# Shaping a minibinder against a Streptomyces CARDB domain protein

The target is a CARDB domain-containing protein from Streptomyces, and the sequence used here may represent a single domain of it.

Target sequence: MSQPGTATGTAGAADERWCEKVTVEFRNTGGAPARSGTVTFATHIIGGLGVDWGTVESTGPLPAPIDAGAARTGTYTVCVDAWRVPLGMHVETREVTAVSE

The binder is a helical miniprotein of 92 residues.

Starting sequence: ENPSEKLKKKLLRAFAKASKRLGRLAASFVVRFNAAGRSGGGKPPKWAKREGKSLLKRFKKFRKSDEAKKMSPKARALLEEMILLLEKIVNQ

Folding the sequences together gives this model.
Amino acid sequence: MSQPGTATGTAGAADERWCEKVTVEFRNTGGAPARSGTVTFATHIIGGLGVDWGTVESTGPLPAPIDAGAARTGTYTVCVDAWRVPLGMHVETREVTAVSE
Amino acid sequence: ENPSEKLKKKLLRAFAKASKRLGRLAASFVVRFNAAGRSGGGKPPKWAKREGKSLLKRFKKFRKSDEAKKMSPKARALLEEMILLLEKIVNQ
Repeated sequence: MSQPGTATGTAGAADERWCEKVTVEFRNTGGAPARSGTVTFATHIIGGLGVDWGTVESTGPLPAPIDAGAARTGTYTVCVDAWRVPLGMHVETREVTAVSE
Repeated sequence: ENPSEKLKKKLLRAFAKASKRLGRLAASFVVRFNAAGRSGGGKPPKWAKREGKSLLKRFKKFRKSDEAKKMSPKARALLEEMILLLEKIVNQ
């Protein structure tokens, strides 16, 4: 991240099993505004036995601007290709990172 | 090592015992499967459907083999998951 900060997320149910709603709080712990940025999600395909079959990265926009010392919340629907997730499997977004300017 | 990853390694090892080609194809497919695409909305690449058909046929044959019959119920369930994954890809 080009500015100091934290991103913490929670997951909720989505309409499709290959998708997940992710709510992320972004805190700018730096001294300058975060004027733009990119959020990267690492979404894991989890089988019925708990096996991690793979990880797919996707991106979304940082909810900029975020003033120094401030926080903003972003809500994202994070999906992988449907063909990756057969019935009986699901997705879990386990890593969220952000890069700001 | 977590039990799910140990189970996956055991299955991959069983493939290699049945055939060097099966082991290599299974491992290669898993790597390429993970590298294809970065977000949702598409169809599988043509290579995934083509190679998936061949691999699916081989996994179904392996499922009937003596080596597969020696596997634990959990390992066989994981093999069934791999077959489901391949069927999803092939039938797109």

The site on the target has two main parts. One runs from a glycine-rich loop carrying Leu49 and Val51 into a strand carrying Trp53, Thr55 and Glu57. The other comprises Trp83 and Arg84 in a short helix, with Pro86 and Met89 in the loop that follows.

All structures and binding outcomes described here are computed predictions, and none has been checked by experiment. Each variant is built on and compared with the reference, meaning the best design so far. Replacements are always in the binder, and target residues are identified as such.

## Along helix 5

The first variant carries Q92V at the binder's C terminus, just past helix 5, where Gln92 rests against target Trp83. The replacement is predicted to be harmless but brings no gain, so it is not kept. Valine meets the same ring, which suggests that this contact does not need an amide.

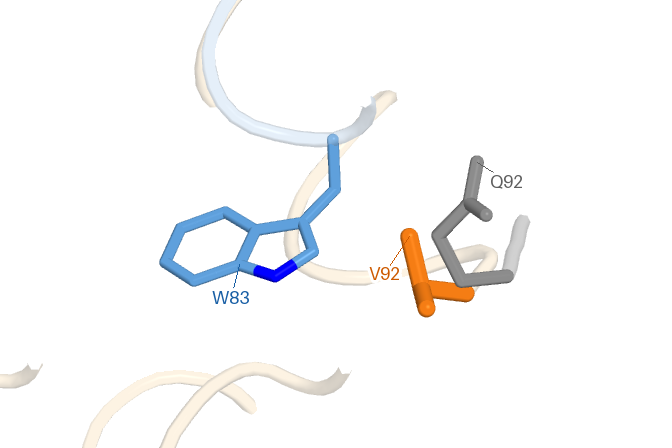
Q92V beside target Trp83, with the old side chain in gray, the new one in orange and the target in blue. These views use one predicted model apiece and draw its polar contacts as dashes; the discussion ignores those that don't recur across predictions.

A77L enlarges a helix 5 alanine that only grazes target Leu49. Predicted binding is about the same, and Ala77 stays. The leucine does pack against target Leu49, but this extra hydrophobic contact seems to add little.

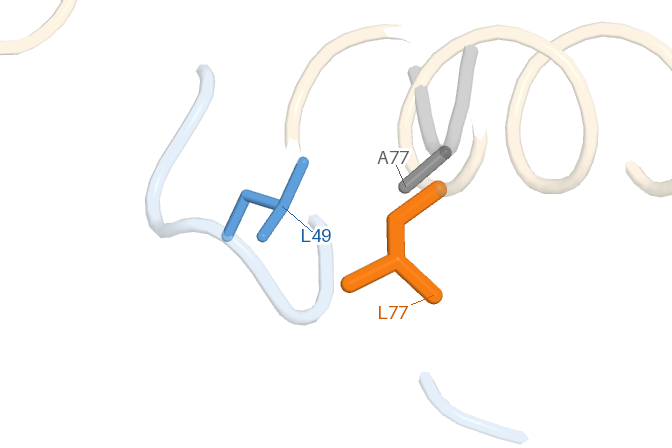
A77L next to target Leu49.

K88N replaces a lysine that lies against target Trp83 and Pro86, close to the positive charge of target Arg17. This variant is predicted to bind better and becomes the reference. Asn88 still touches target Pro86 and hydrogen-bonds to the backbone of target Trp83, while binder Asn34 gains a hydrogen bond to the backbone of target Thr55. Relief of charge repulsion is a likely reason for the gain, possibly aided by the new bonds.

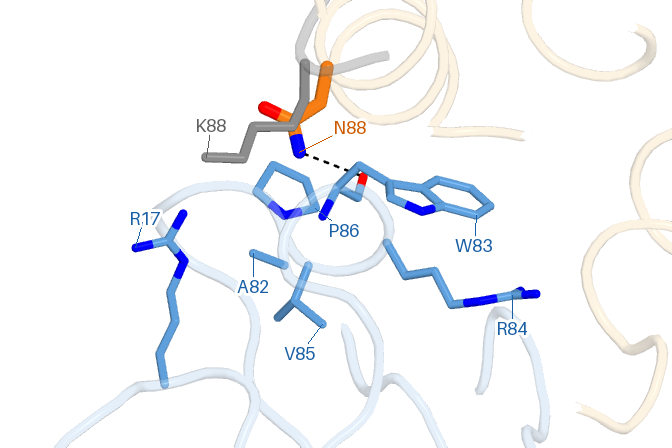
K88N with target Arg17 and the stretch from Ala82 to Pro86.

## Facing the glycine-rich loop

A35M, K74L and E81F come together. Ala35 in helix 2 and Lys74 in helix 5 only brush target Arg84 and Leu49, respectively. Glu81, also in helix 5, packs against target Gly47, Trp53 and Met89, and hydrogen-bonds to target Trp53 and the backbone of target Gly48 and Leu49. The variant is predicted to bind far worse. Phe81 keeps contact with target Trp53 and Met89 but makes none of those bonds, Met35 has no stable partner, and Leu74 remains marginal. The lost bonds are a plausible cause, although the three replacements cannot be separated here.

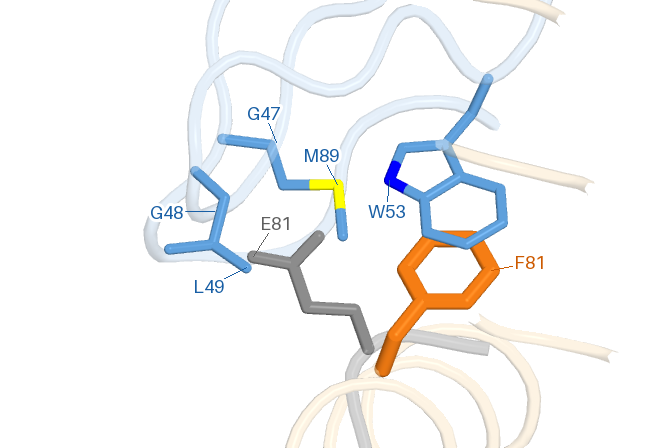
E81F among target Gly47, Gly48, Leu49, Trp53 and Met89.

The next variant pairs E81S, at the same glutamate, with G42H, at a loop glycine that skims target Asp81 and Trp83. The pair is predicted to be very harmful. His42 hardly reaches target Trp83, and Ser81 retains only packing against target Trp53. Serine can form hydrogen bonds, but it is probably too short to reach the target loop.

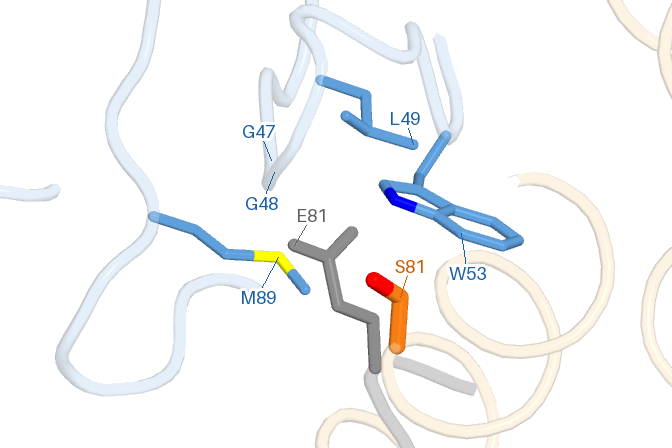
E81S facing target Gly47 to Leu49, Trp53 and Met89.

E81L changes the glutamate alone, and predicted binding is again far worse. Leucine fits against target Gly48, Trp53 and Met89 without hydrogen-bonding to any of them. Hydrophobic contact thus appears to be a poor substitute for a carboxylate, which can accept bonds from backbone NH groups and an indole NH at once. The reference keeps Glu81.

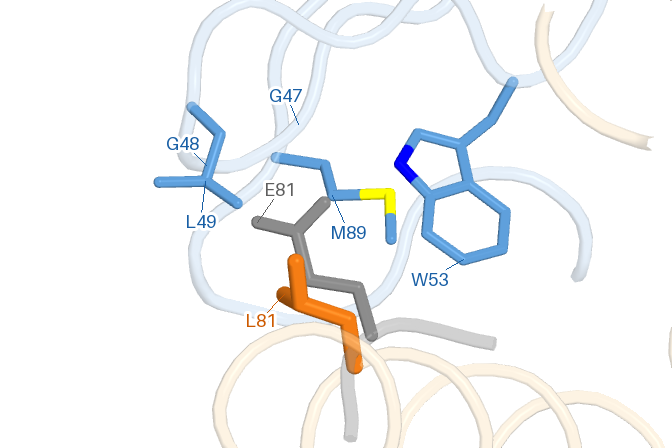
E81L with target Gly47, Gly48, Leu49, Trp53 and Met89.

## Around the two target tryptophans

A36V, L85I and N88S span helices 2 and 5. Ala36 has no lasting contact, Leu85 sits against target Trp53, Pro86 and Met89, and Asn88 bonds to the backbone of target Trp83. The set is predicted to be neutral and is not carried forward. Ile85 keeps the same partners, Ser88 preserves the hydrogen bond, and Val36 reaches target Trp83 as binder Phe33 loses it. Similar contacts seem to have been exchanged for one another.

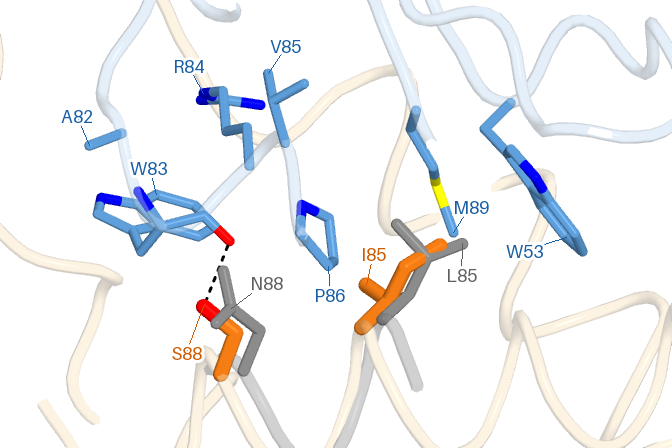
L85I and N88S with target Trp53, Ala82 to Pro86, and Met89.

P45T alters a loop proline resting on target Trp83, while L78Q alters a helix 5 leucine resting on target Val51 and Trp53. This variant is predicted to bind far worse and is set aside. No reliable bound arrangement emerges, so contacts cannot explain the loss or assign it to either replacement.

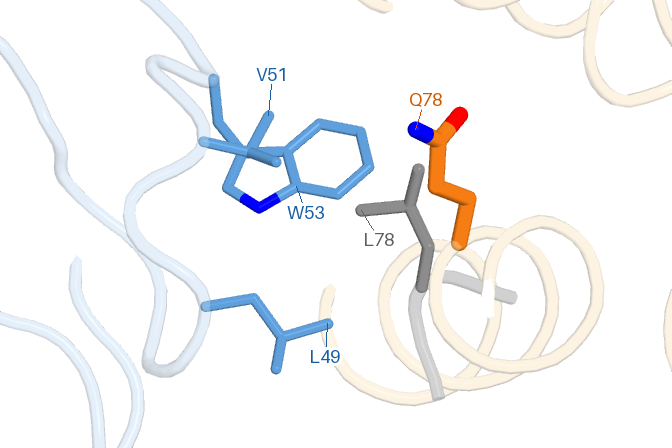
L78Q laid onto the earlier design's pose, near target Leu49, Val51 and Trp53.

In the variant with G37H, L84W and N88V, the original Gly37 of helix 2 has no stable partner, Leu84 touches target Pro86, and Asn88 makes its bond to the target backbone. Predicted binding is essentially unchanged, and the reference stands. The binder shifts, with His37 on target Trp83, Trp84 on target Pro86, and Val88 on both. Valine's side chain cannot hydrogen-bond, so shedding the lysine's charge may matter more than that bond, though the other changes could be compensating.

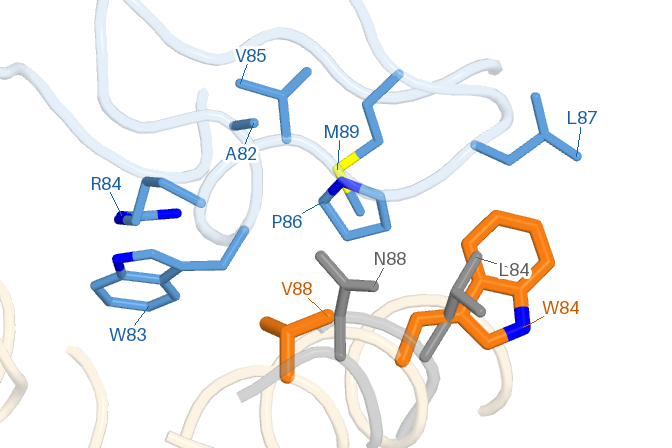
N88V and L84W beside target Ala82 to Leu87 and Met89.

R38Y, P44W and N88Y introduce three aromatic rings. Arg38, in the loop after helix 2, has no settled contact, whereas Pro44 and Asn88 both engage target Trp83. The combination is predicted to be severely harmful, and the binder can no longer be placed with confidence. Crowding around target Trp83 is conceivable, but there are no dependable contacts to support the idea.

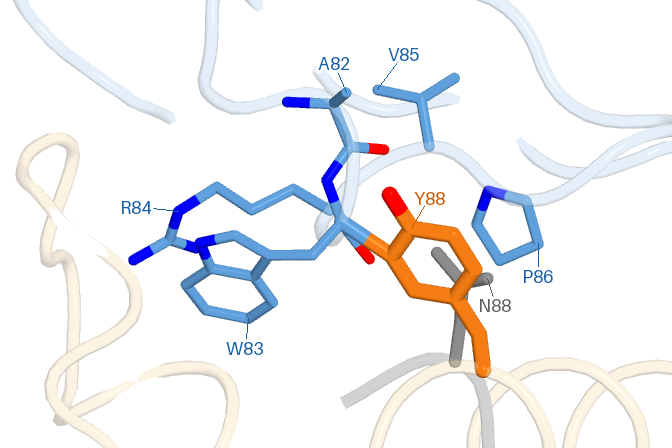
N88Y with target Ala82 to Pro86.

R38L and P45L change the same unengaged arginine and a proline that leans on target Trp83. The variant is predicted to bind better, and both replacements enter the reference. Leu38 now packs against target Trp83, while Leu45 has no steady partner. In helix 2, the backbones of Ala35 and Ala36 gain hydrogen bonds to target Arg84 and Thr55, respectively, and Phe29 meets target Trp53. The benefit may come from this wider rearrangement, and neither replacement can claim it alone.

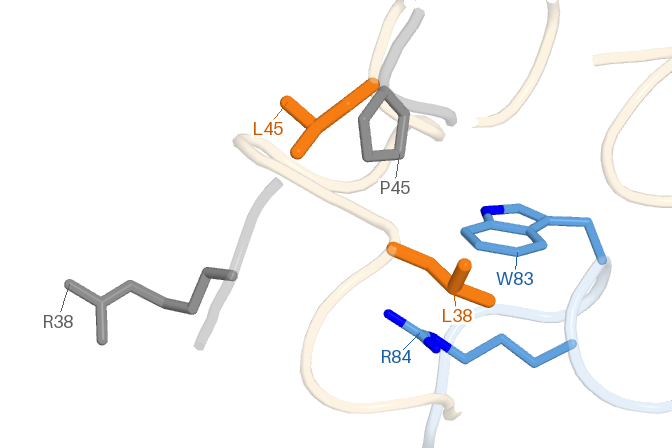
R38L and P45L near target Trp83 and Arg84, with the old binder laid onto the new pose.

## The target strand and its neighbors

L11Q and L78A remove two leucines. Leu11 in helix 1 just reaches target Val51, and Leu78 now lies against target Leu49 and Trp53. Predicted binding is far worse, so both leucines stay. Gln11 packs against target Val51, but Ala78 scarcely reaches the leucine's partners, and the binder moves, losing the backbone bonds of Ala35 and Ala36. That movement may explain the loss, and either replacement could drive it.

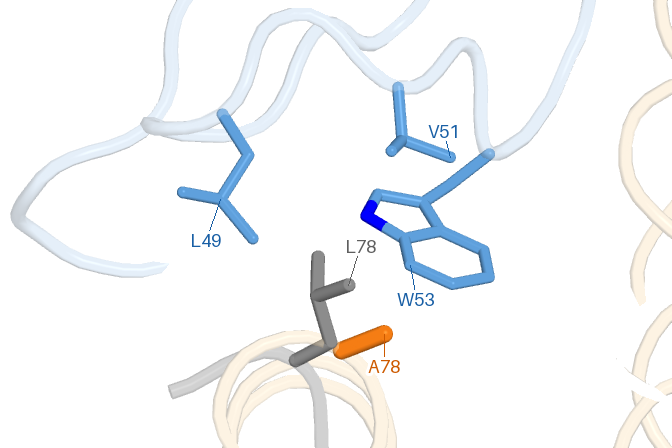
L78A opposite target Leu49, Val51 and Trp53.

K8V, F33A and A36Q affect helices 1 and 2. Lys8 hydrogen-bonds to the backbone of target Asp52, Phe33 lightly touches target Trp53, and Ala36 pairs its backbone with that of target Thr55. Together they are predicted to be very harmful and are dropped. The binder shifts, and none of the new residues holds a target contact. Losing polar attachments on both helices probably contributes.

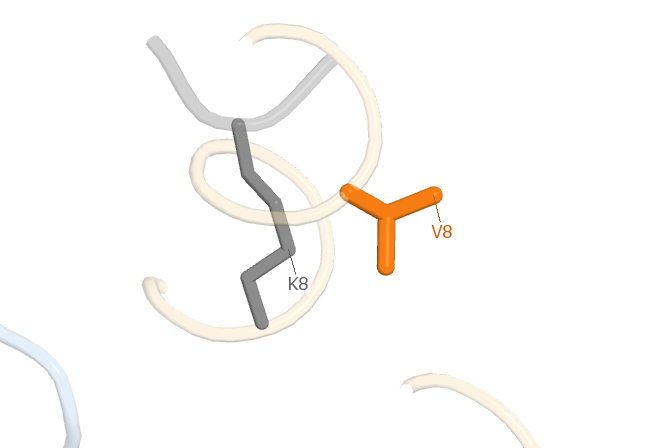
K8V with the old binder laid onto the new pose and no target residue close enough to draw.

G37Q, L38R and G42K lie at the end of helix 2 and in the following loop. Gly37 has no regular partner, Leu38 rests on target Trp83, and the backbone of Gly42 bonds to that tryptophan. This variant is predicted to bind better and becomes the reference. In a shifted pose, Arg38 lies along target Thr55 and Glu57, forming both a salt bridge and a backbone-to-backbone hydrogen bond with the glutamate. The Gln37 backbone bonds to target Arg84, and Lys42 preserves the bond to target Trp83. The new link to the strand plausibly helps, but Arg38 made no stable contact in the starting design, so its role seems to depend on its surroundings.

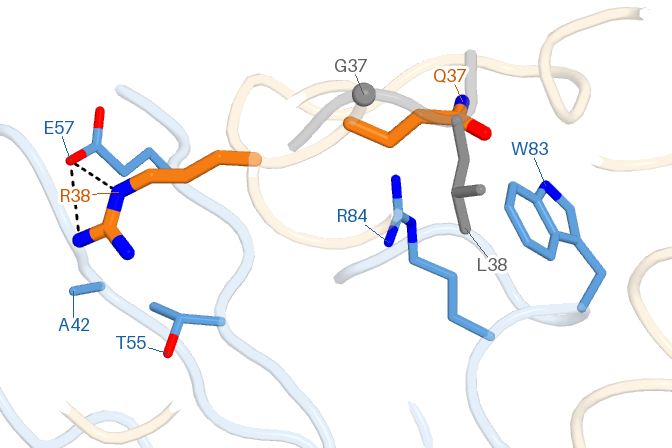
L38R and G37Q with target Ala42, Thr55, Glu57, Trp83 and Arg84, the old binder laid onto the new pose.

N2S, R38K and Q92N replace an asparagine with no steady contact, the arginine paired with target Glu57, and the glutamine on target Trp83. They are predicted to be harmless, with no gain to carry forward. Lys38 keeps the salt bridge and backbone bond, and Asn92 stays on target Trp83. Either long, positive side chain appears to serve at position 38.

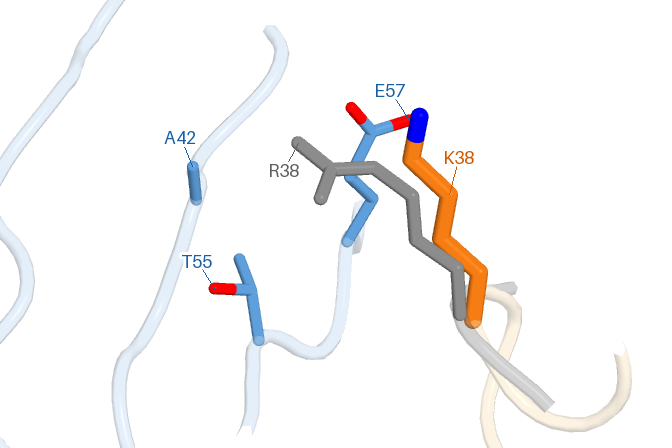
R38K beside target Ala42, Thr55 and Glu57.

## Helices 2 and 5 in the shifted pose

L78Q now appears alone, at a leucine that contacts target Val51 and Trp53. The variant is predicted to bind about as well as the reference, which keeps Leu78. Glutamine retains only the contact with target Val51, so leucine seems dispensable in this pose. The earlier loss with P45T and L78Q may reflect the threonine, the combination or the different background.

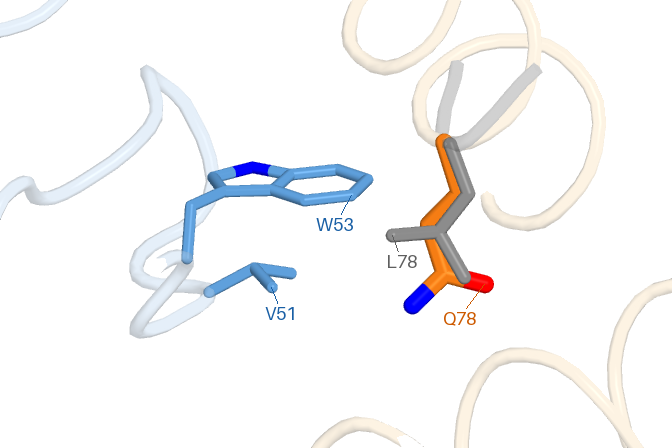
L78Q next to target Val51 and Trp53.

R38S and E81M replace two charged residues, one paired with target Glu57 and the other bonded to target Gly48 and Trp53. Predicted binding falls sharply, and neither is kept. Ser38 has no stable contact, while Met81 packs against target Trp53 and Met89 without hydrogen bonds. Both losses may count, and the result agrees with the other replacements of Glu81.

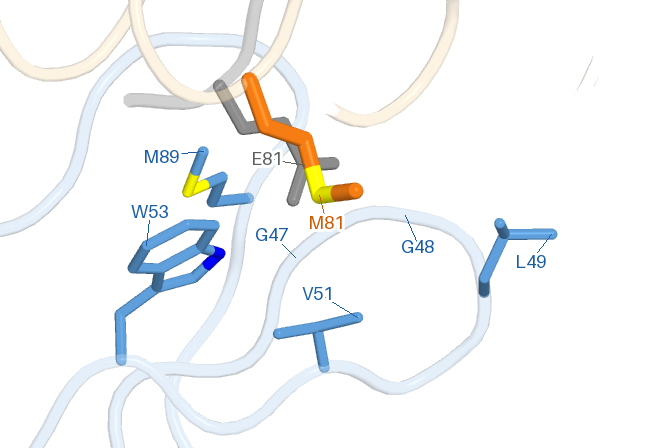
E81M among target Gly47 to Leu49, Val51, Trp53 and Met89.

F33Y, N34S and L84H alter a phenylalanine on target Trp83, an asparagine bonded to the backbone of target Trp53, and a leucine on target Pro86. This variant is predicted to bind worse. Tyr33 and His84 keep their partners, but Ser34 loses the bond and only skims target Gly54 and Thr55. Binder Leu11 and Leu85 also lose contact with target Trp53 and Met89, respectively. Several small losses may add up, with no single replacement clearly responsible.

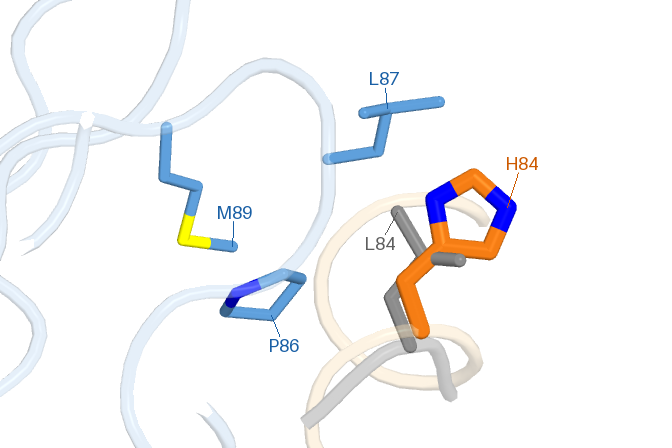
L84H beside target Pro86, Leu87 and Met89.

## The complete interface

The best design is the reference formed by G37Q, L38R and G42K. Because position 38 returns to arginine, it differs from the start by G37Q, G42K, P45L and K88N. It is predicted to bind far better than the start, with a confidently modelled interface.

Final sequence: ENPSEKLKKKLLRAFAKASKRLGRLAASFVVRFNAAQRSGGKKPLKWAKREGKSLLKRFKKFRKSDEAKKMSPKARALLEEMILLLENIVNQ

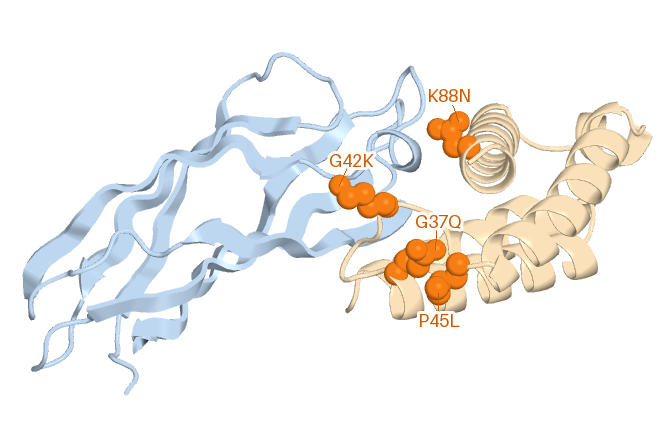
The final complex, with the target in pale blue, the binder in pale orange and side chains that differ from the start as orange spheres.

The predictions most clearly favor glutamate at binder position 81, hydrogen-bonded to the target's glycine-rich loop and Trp53. Around it, nonpolar side chains carry the packing: Leu7, Leu11, Leu78, Met82 and Leu85 on target Trp53, Phe33, Pro44 and Ile89 on target Trp83, and Leu84 on target Pro86. Position 88 suits a compact, uncharged residue. Along the target strand, the favored design has Asn34 bonded to the backbone and arginine, or comparably lysine, at position 38 opposite target Glu57. Positions 37 and 42 contribute through their backbones, while 77 and 92 tolerate the replacements tried.

The predictions disfavor hydrophobic residues or serine at position 81, and lysine at 88 near target Arg17. With less certainty about individual residues, they also argue against placing aromatics at 38, 44 and 88 together, changing Leu78 along with Leu11 or Pro45, and disturbing several contacts of helices 1 and 2 at once.